# Editing a nanobody against a DUF6966 protein

The target is a DUF6966 domain-containing protein from Xanthomonadaceae.

Target sequence: MESMRELEEVLRRLVTLLSDPEAKQWRKRVEKYVGQIASGNVSGTSDFLAMYQGGMGSFLDLQGSSVDSHQELSSLRDRAYNLAREVVK

Starting nanobody, numbered sequentially along the chain: QVQLQESGGGLVQAGGSLRLSCAASGNIFGIFFMGWYRQAPGKERELVAGIFSGGSKLYADSVKGRFTISRDNAKNTVYLQMNSLKPEDTAVYYCAVEIGGYGGPYYYGEYWGQGTQVTVSS

Predicted complex (target, then binder):
């Protein structure tokens, strides 16, 4: 319950960082997952976690343009990853 | 599993130089970012310098022109050359790496070194 609430908060903050046009496909996927989490539905978790596969053009290939923005992006991606894994256990 | 070995910290007079090293070993395939963070007492840890797998670099404004990050891909080692050190650079410096989900989403992780103290005396 608290992990679900924290996950929703983290995902909504992550959405705000994905505002650039090049991040639009990832923002849409995070928005879909946050809506599922907000309704208490964890069934989309494996689709969300699949975003963490690496490679050129991947979700992980997104970079902040400054140390502050990259540190925030990195922190939110990491926290979302760990919380998403928790809510399905 | 990734292990990070840091070295190069110490005590130095203002205006001096230090070179930090961080060697990554273990399952290092998929590292997409290597960076140096620092944390002074009572402050939040901040990213100071980083290098992406494609070679682009980031620096905090407070260290631009004084600090240089570089990477030896053959050794999977990142260096931070710190010149013109100031007392405000005093902090514990941490190496961190970000690894993508090579082979699947469950390999994603962020790994940290133990930290090395840098103290700059006036």
């Amino acid at each position: 319950m608290e992990s679900m609430r924290e996950l929703e908060e983290v995902l909504r903050r992550l959405v705000t960082l994905l505002s650039d046009p090049e991040a639009k496909q990832w923002r849409k996927r995070v928005e879909k997952y946050v809506g599922q989490i907000a309704s208490g539905n964890v069934s989309g978790t494996s689709d969300f976690l699949a975003m963490y596969q690496g490679g050129m053009g991947s979700f992980l290939d997104l970079q902040g343009s400054s140390v502050d923005s990259h540190q925030e992006l990195s922190s939110l991606r990491d926290r979302a990853y760990n919380l998403a894994r928790e809510v399905v256990k | 599993q990734v292990q990070l070995q840091e070295s190069g910290g110490g005590l130095v007079q203002a205006g001096g130089s230090l070179r930090l090293s961080c060697a990554a070993s273990g399952n290092i395939f998929g590292i997409f970012f290597m960076g140096w963070y620092r944390q002074a007492p009572g402050k939040e840890r901040e990213l100071v310098a980083g290098i992406f797998s494609g070679g682009s670099k980031l620096y905090a404004d407070s260290v631009k022109g004084r600090f240089t990050i570089s990477r030896d891909n053959a050794k999977n080692t990142v260096y931070l050359q710190m010149n013109s050190l100031k007392p405000e650079d005093t902090a514990v410096y941490y190496c961190a790496v970000e690894i993508g989900g090579y082979g699947g989403p469950y390999y994603y992780g962020e790994y940290w070194g133990q930290g090395t103290q840098v103290t700059v005396s006036s």

The structures and changes in binding described here come from computation, and none has been measured.

## The three loops near the target's Leu60 and His70

Problem: Glu98 in the binder's CDR3 hydrogen-bonds to the target's Ser74 and forms a salt bridge with Arg77. What does E98H do?

Solution: The edit is computed to be unfavorable. Histidine only grazes Ser74, and two framework contacts with the target's Gln71 disappear. Arg77 probably prefers a negatively charged partner.

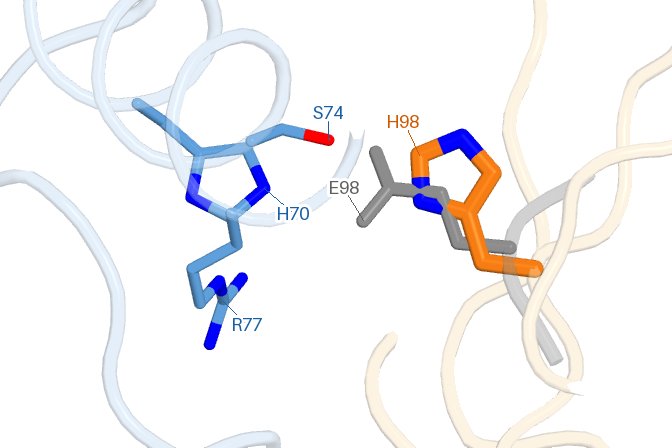
E98H, with the old side chain in gray, the new one in orange and the target's His70, Ser74 and Arg77 in blue. Only one of the repeated predictions is pictured each time, with dashes for its possible hydrogen bonds; the discussion ignores those that don't recur across predictions.

Problem: Gly100 in CDR3 lightly brushes the target's Tyr52 and Leu60. How does G100L fare?

Solution: This mutant is computed to be strongly unfavorable, and no reliable pose emerges. Leucine may crowd the site or restrict a bend that glycine allows.

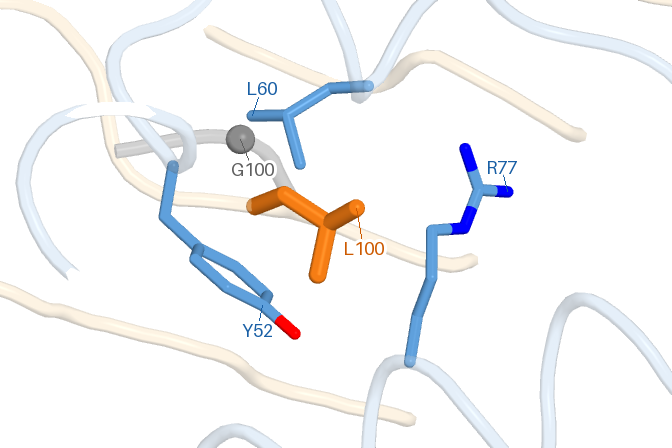
G100L beside the target's Tyr52, Leu60 and Arg77.

Problem: Phe33 in CDR1 rests against the target's His70. What follows from F33D?

Solution: The change is computed to be highly unfavorable, leaving the binder's placement uncertain. A small, charged aspartate likely cannot replace a broad ring against histidine.

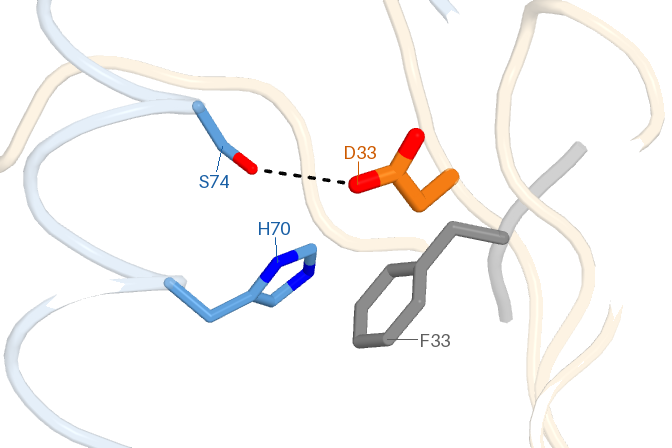
F33D near the target's His70 and Ser74.

Problem: Leu58 in CDR2 lies against the target's Ser66 and His70. What is the effect of L58R?

Solution: Arginine is computed to be very unfavorable, with no dependable model of the complex. A long, charged side chain probably fits poorly where a compact, nonpolar one sat.

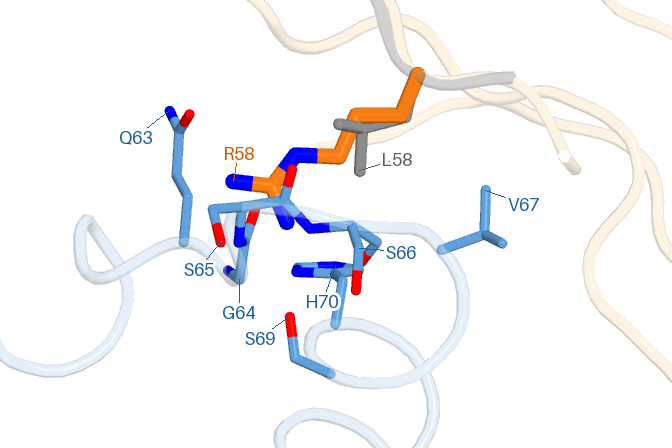
L58R, laid onto the earlier design's pose, with the target's Ser65, Ser66, Val67 and His70.

## CDR3 and the helix carrying the target's Asp78

Problem: The binder's Tyr108 nestles among the target's Tyr52, Leu60, Asp78 and Tyr81. What happens with Y108Q?

Solution: The mutant is computed to be strongly favorable and becomes the best design so far. Gln108 makes no lasting contact, but the binder's Tyr107 now occupies the same patch and hydrogen-bonds to Asp78. The gain may therefore come from the loop resettling.

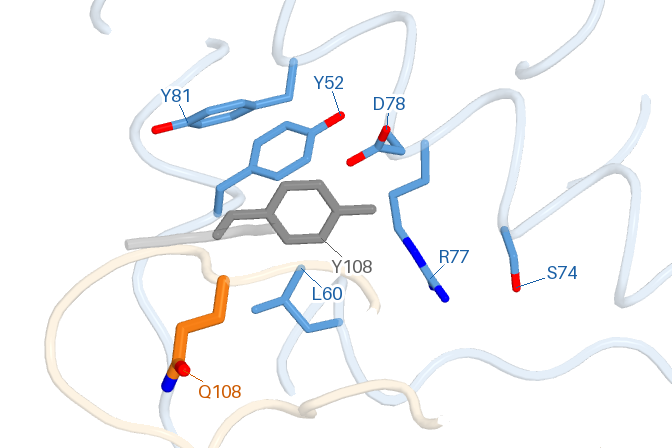
Y108Q with the target's Tyr52, Leu60, Asp78 and Tyr81.

Problem: Tyr107 fills that patch, Ile99 in CDR3 skims the target's Leu60, and Phe29 in CDR1 has no stable contact. How do F29S, I99T and Y107T fare together?

Solution: The combination is computed to be highly unfavorable. Ser29 and Thr99 hold nothing. Thr107 hydrogen-bonds to the target's Arg77 and Asp78 but leaves Tyr52 and Tyr81, and the binder's Glu98 loses its salt bridge. Either loss could matter, though no edit is isolated.

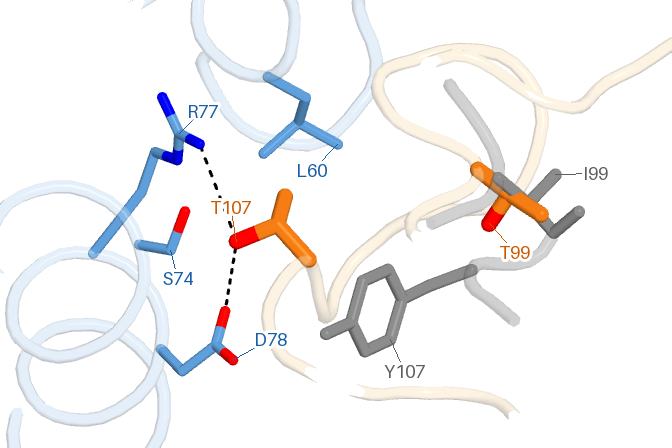
Y107T and I99T near the target's Leu60, Arg77 and Asp78, with the old binder laid onto the new pose.

Problem: Glu110 in CDR3 now makes only glancing contact with the target's Ser74. What does E110I bring?

Solution: Isoleucine is computed to be favorable, and the edit joins Y108Q in the best design so far. It packs against the target's Ser74 and Asp78. It also removes a negative charge that lay near Asp78 in the starting design, which plausibly relieves repulsion.

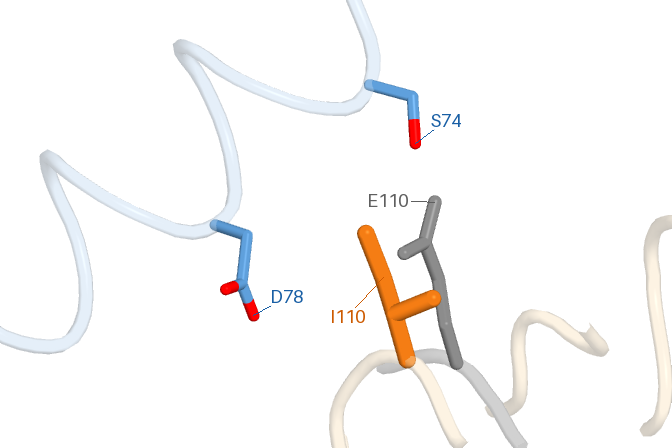
E110I beside the target's Ser74 and Asp78.

## CDR2 and the middle of CDR3

Problem: The binder's Gly54, in CDR2, has no steady partner on the target. What comes of G54R?

Solution: The edit is computed to be about neutral and is not kept. Arginine forms a salt bridge with the target's Asp61, while the binder's Phe32 lets go of Asp61 and Gln63. These changes may offset each other.

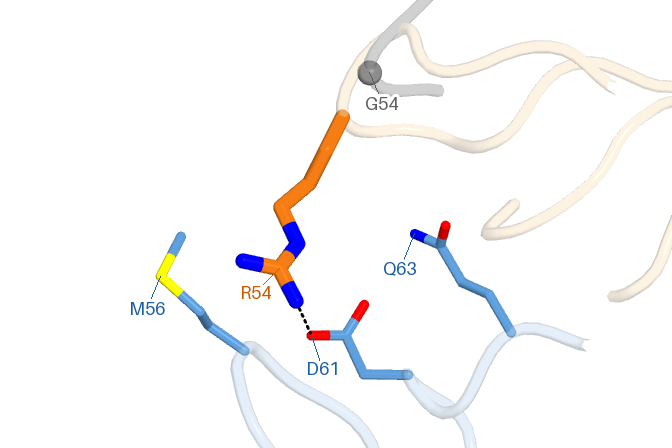
G54R with the target's Met56, Asp61 and Gln63.

Problem: In CDR3, Glu98 bonds with the target's His70, Ser74 and Arg77, Tyr106 lies on its Tyr52, Gln53 and Tyr81, and Tyr107 fills the patch beside Asp78. What do E98Q, Y106Q and Y107K do?

Solution: Together they are computed to be very unfavorable, and no trustworthy pose results. Removing a negative charge and two rings at once probably strips away too much, but the blame cannot be divided.

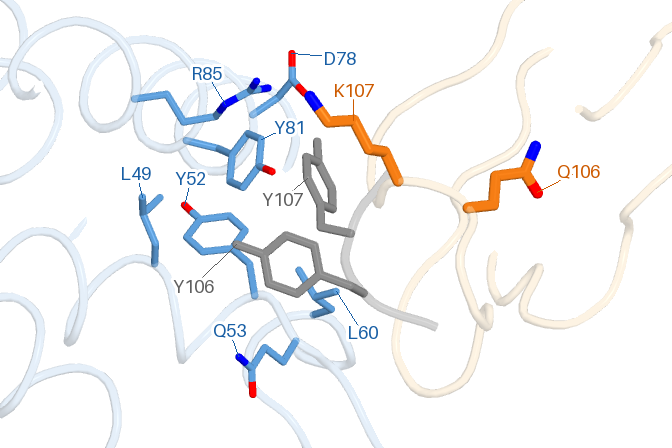
Y107K and Y106Q with the target's Tyr52, Gln53, Asp78 and Tyr81.

Problem: Gly101 in CDR3 sits loosely by the target's Gly54, Gly55, Leu60 and Asp61. How does G101I fare?

Solution: This edit is computed to be unfavorable. Isoleucine merely brushes the target's Gly54. Its branching next to the backbone may constrain the loop while adding little packing.

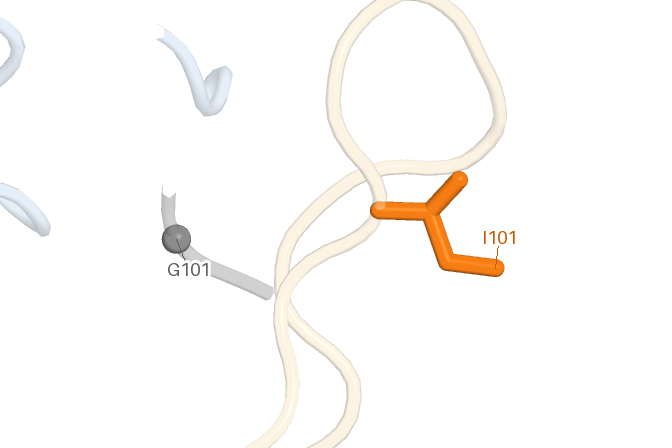
G101I, with the old binder laid onto the new pose and no target residue close enough to draw.

Problem: Gly104 in CDR3 just reaches the target's loop from Gln53 to Gly55. What is the effect of G104S?

Solution: Binding is computed to be essentially unchanged, and the edit is dropped. Serine finds no steady partner, suggesting that a small side chain here adds little and costs little.

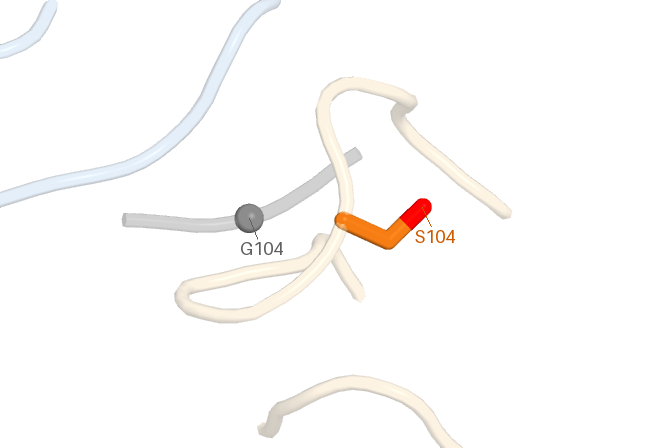
G104S, with the old binder laid onto the new pose and no target residue within drawing range.

Problem: The binder's Gly100 and Gly101 both graze the target's Gly54 and Leu60, while its Tyr107 covers the patch around the target's Tyr52. What follows from G100A, G101T and Y107V?

Solution: The set is computed to be unfavorable. Ala100 gains packing on the target's Gly55, Met56 and Leu60, but Thr101 hardly reaches Leu60 and Val107 keeps only Tyr81. The lost ring may outweigh the gain, though the effects are entangled.

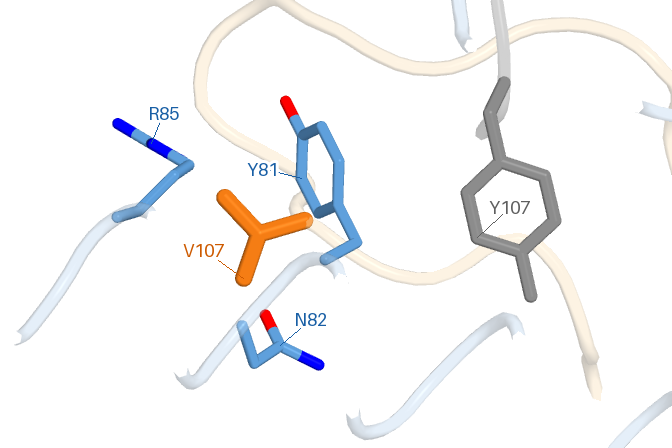
Y107V near the target's Tyr81, Asn82 and Arg85, with the old binder laid onto the new pose.

Problem: The binder's Tyr107 packs against the target's Tyr52, Leu60, Asp78 and Tyr81, with hydrogen bonds to Asp78 and Tyr52's backbone. What does Y107N do alone?

Solution: Asparagine is computed to be strongly unfavorable. It retains none of those contacts. With glutamine at binder position 108, this patch seems to depend on Tyr107's large ring.

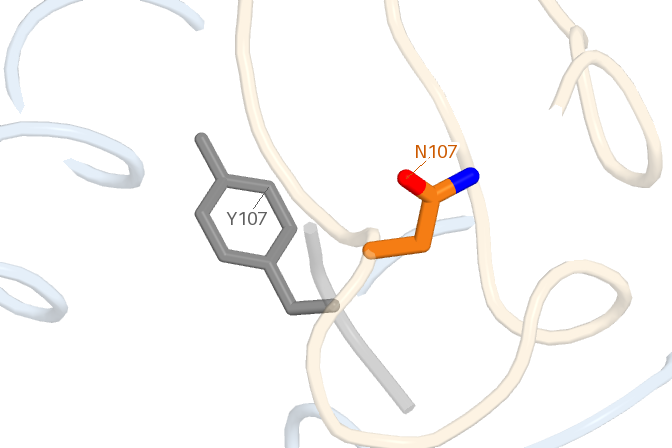
Y107N, with the old binder laid onto the new pose and no target residue near enough to show.

## The loops facing the target's Tyr52 and Val67

Problem: Tyr59 in CDR2 skims the target's Val67, Gly101 in CDR3 lies loosely by its Gly54, and the binder's Gln108 has no stable contact. How do Y59L, G101Y and Q108Y fare?

Solution: The mutant is computed to be favorable, and all three edits enter the best design so far. Leu59 still only skims Val67, while Tyr101 makes a backbone hydrogen bond with the target's Gly54. Tyr108 takes the patch back from the binder's Tyr107, packing against the target's Tyr52, Leu60, Arg77, Asp78 and Tyr81 and bonding to Ser74's backbone. Since removing Tyr108 helped earlier, its value probably depends on its neighbors, and no single edit can be credited.

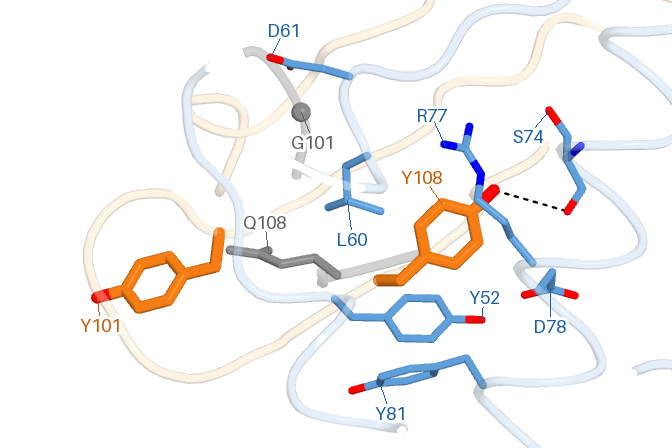
Q108Y and G101Y with the target's Tyr52, Leu60, Arg77, Asp78 and Tyr81.

Problem: The binder's Gly54 has no steady contact, its Leu58 spans the target's Ser65, Ser66, Val67 and His70, and its Tyr107 now keeps only a backbone bond to the target's Tyr52. What comes of G54S, L58I and Y107T?

Solution: These edits are computed to be highly unfavorable. Ser54 grazes the target's Gln63, Ile58 loses both serines, and Thr107's backbone bonds to the target's Tyr81 instead. Reduced packing and a displaced CDR3 could both contribute.

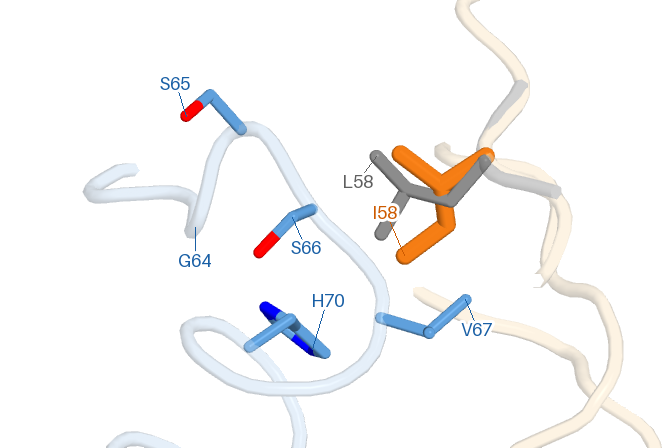
L58I with the target's Ser65, Ser66, Val67 and His70.

Problem: In CDR1, Phe32 leans on the target's Leu60 and Arg77, and Phe33 on its His70, while Tyr107 in CDR3 bonds to the target's Tyr52. What do F32W, F33K and Y107L do?

Solution: The result is computed to be very unfavorable. Trp32 and Leu107 make only faint contacts. Lys33 bonds to Leu60's backbone but leaves His70 and brings positive charge near Arg77. Repulsion and lost packing are plausible joint causes.

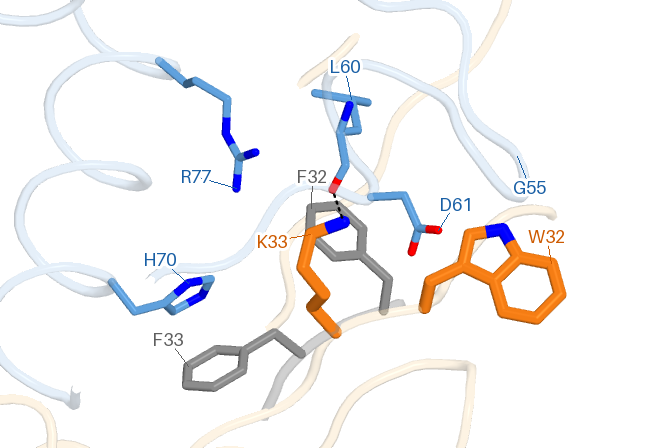
F33K and F32W with the target's Leu60, His70 and Arg77.

Problem: The binder's Phe33 and Leu58 both press on the target's His70, and its Gly104 brushes the target's Gln53. What happens with F33Y, L58T and G104A?

Solution: This mutant is computed to be strongly unfavorable and has no credible pose. Two edits add polar groups around His70, which may disturb packing there, though neither is tested alone.

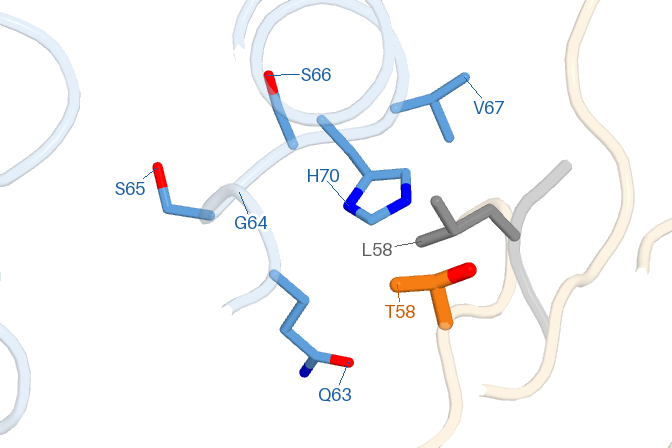
L58T with the target's Ser65, Ser66, Val67 and His70.

Problem: In the remodelled CDR3, Gly100 just grazes the target's Leu60. How does G100L fare in this setting?

Solution: It is computed to be unfavorable, though less severely than before. Leucine makes only light contacts, and the binder's Tyr101 loses its backbone bond to the target's Gly54. Again, the bulk seems to disturb the loop.

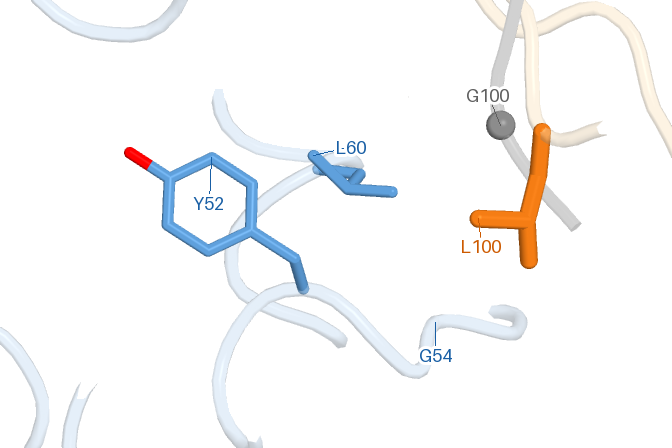
G100L beside the target's Tyr52, Gly54 and Leu60.

Problem: In CDR2, Phe52 touches the target's Gln63 and His70, and Leu58 its Ser65, Ser66, Val67 and His70, while the binder's Tyr108 fills the patch around Tyr81. What follows from F52L, L58F and Y108T?

Solution: The trio is computed to be highly unfavorable, with the pose left unresolved. Altering both packing sites at once may be too disruptive, but the individual effects are unknown.

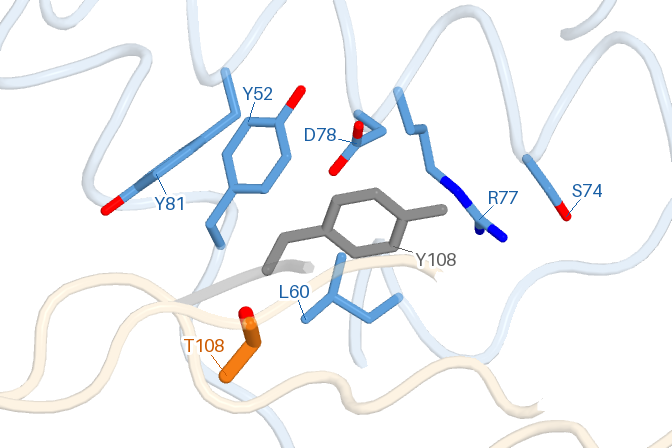
Y108T with the target's Tyr52, Leu60, Arg77, Asp78 and Tyr81.

## What this target wants

The best design overall carries Y59L, G101Y and E110I, with position 108 back at tyrosine. Its modelled interface is confident, and its binding is computed to be much more favorable than the starting design's.

Final sequence: QVQLQESGGGLVQAGGSLRLSCAASGNIFGIFFMGWYRQAPGKERELVAGIFSGGSKLLADSVKGRFTISRDNAKNTVYLQMNSLKPEDTAVYYCAVEIGYYGGPYYYGIYWGQGTQVTVSS

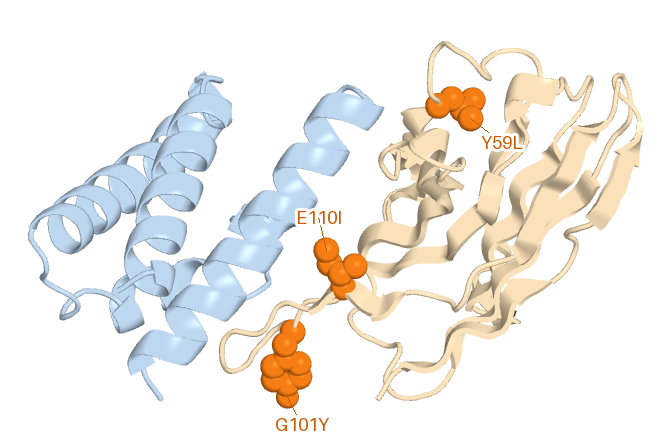
The final complex, with the target pale blue, the binder pale orange and side chains that differ from the start as orange spheres.

The predictions favor a tyrosine from binder position 107 or 108 in the patch formed by the target's Tyr52, Leu60, Asp78 and Tyr81, with the binder's Tyr106 alongside. Every mutant that replaces Tyr107 fares worse.

Around the target's His70, they favor nonpolar packing from the binder's Phe33, Phe52 and Leu58. The binder's framework residues Tyr37, Arg45, Leu47 and Ala60 cover the target's Val67 and Gln71, but are untested.

For charge, the predictions favor glutamate at binder position 98, facing the target's Arg77, and nonpolar isoleucine at 110, beside its Asp78. They argue against aspartate at binder position 33, arginine at 58, leucine at 100 and isoleucine at 101, where tyrosine is accommodated as part of a combined change.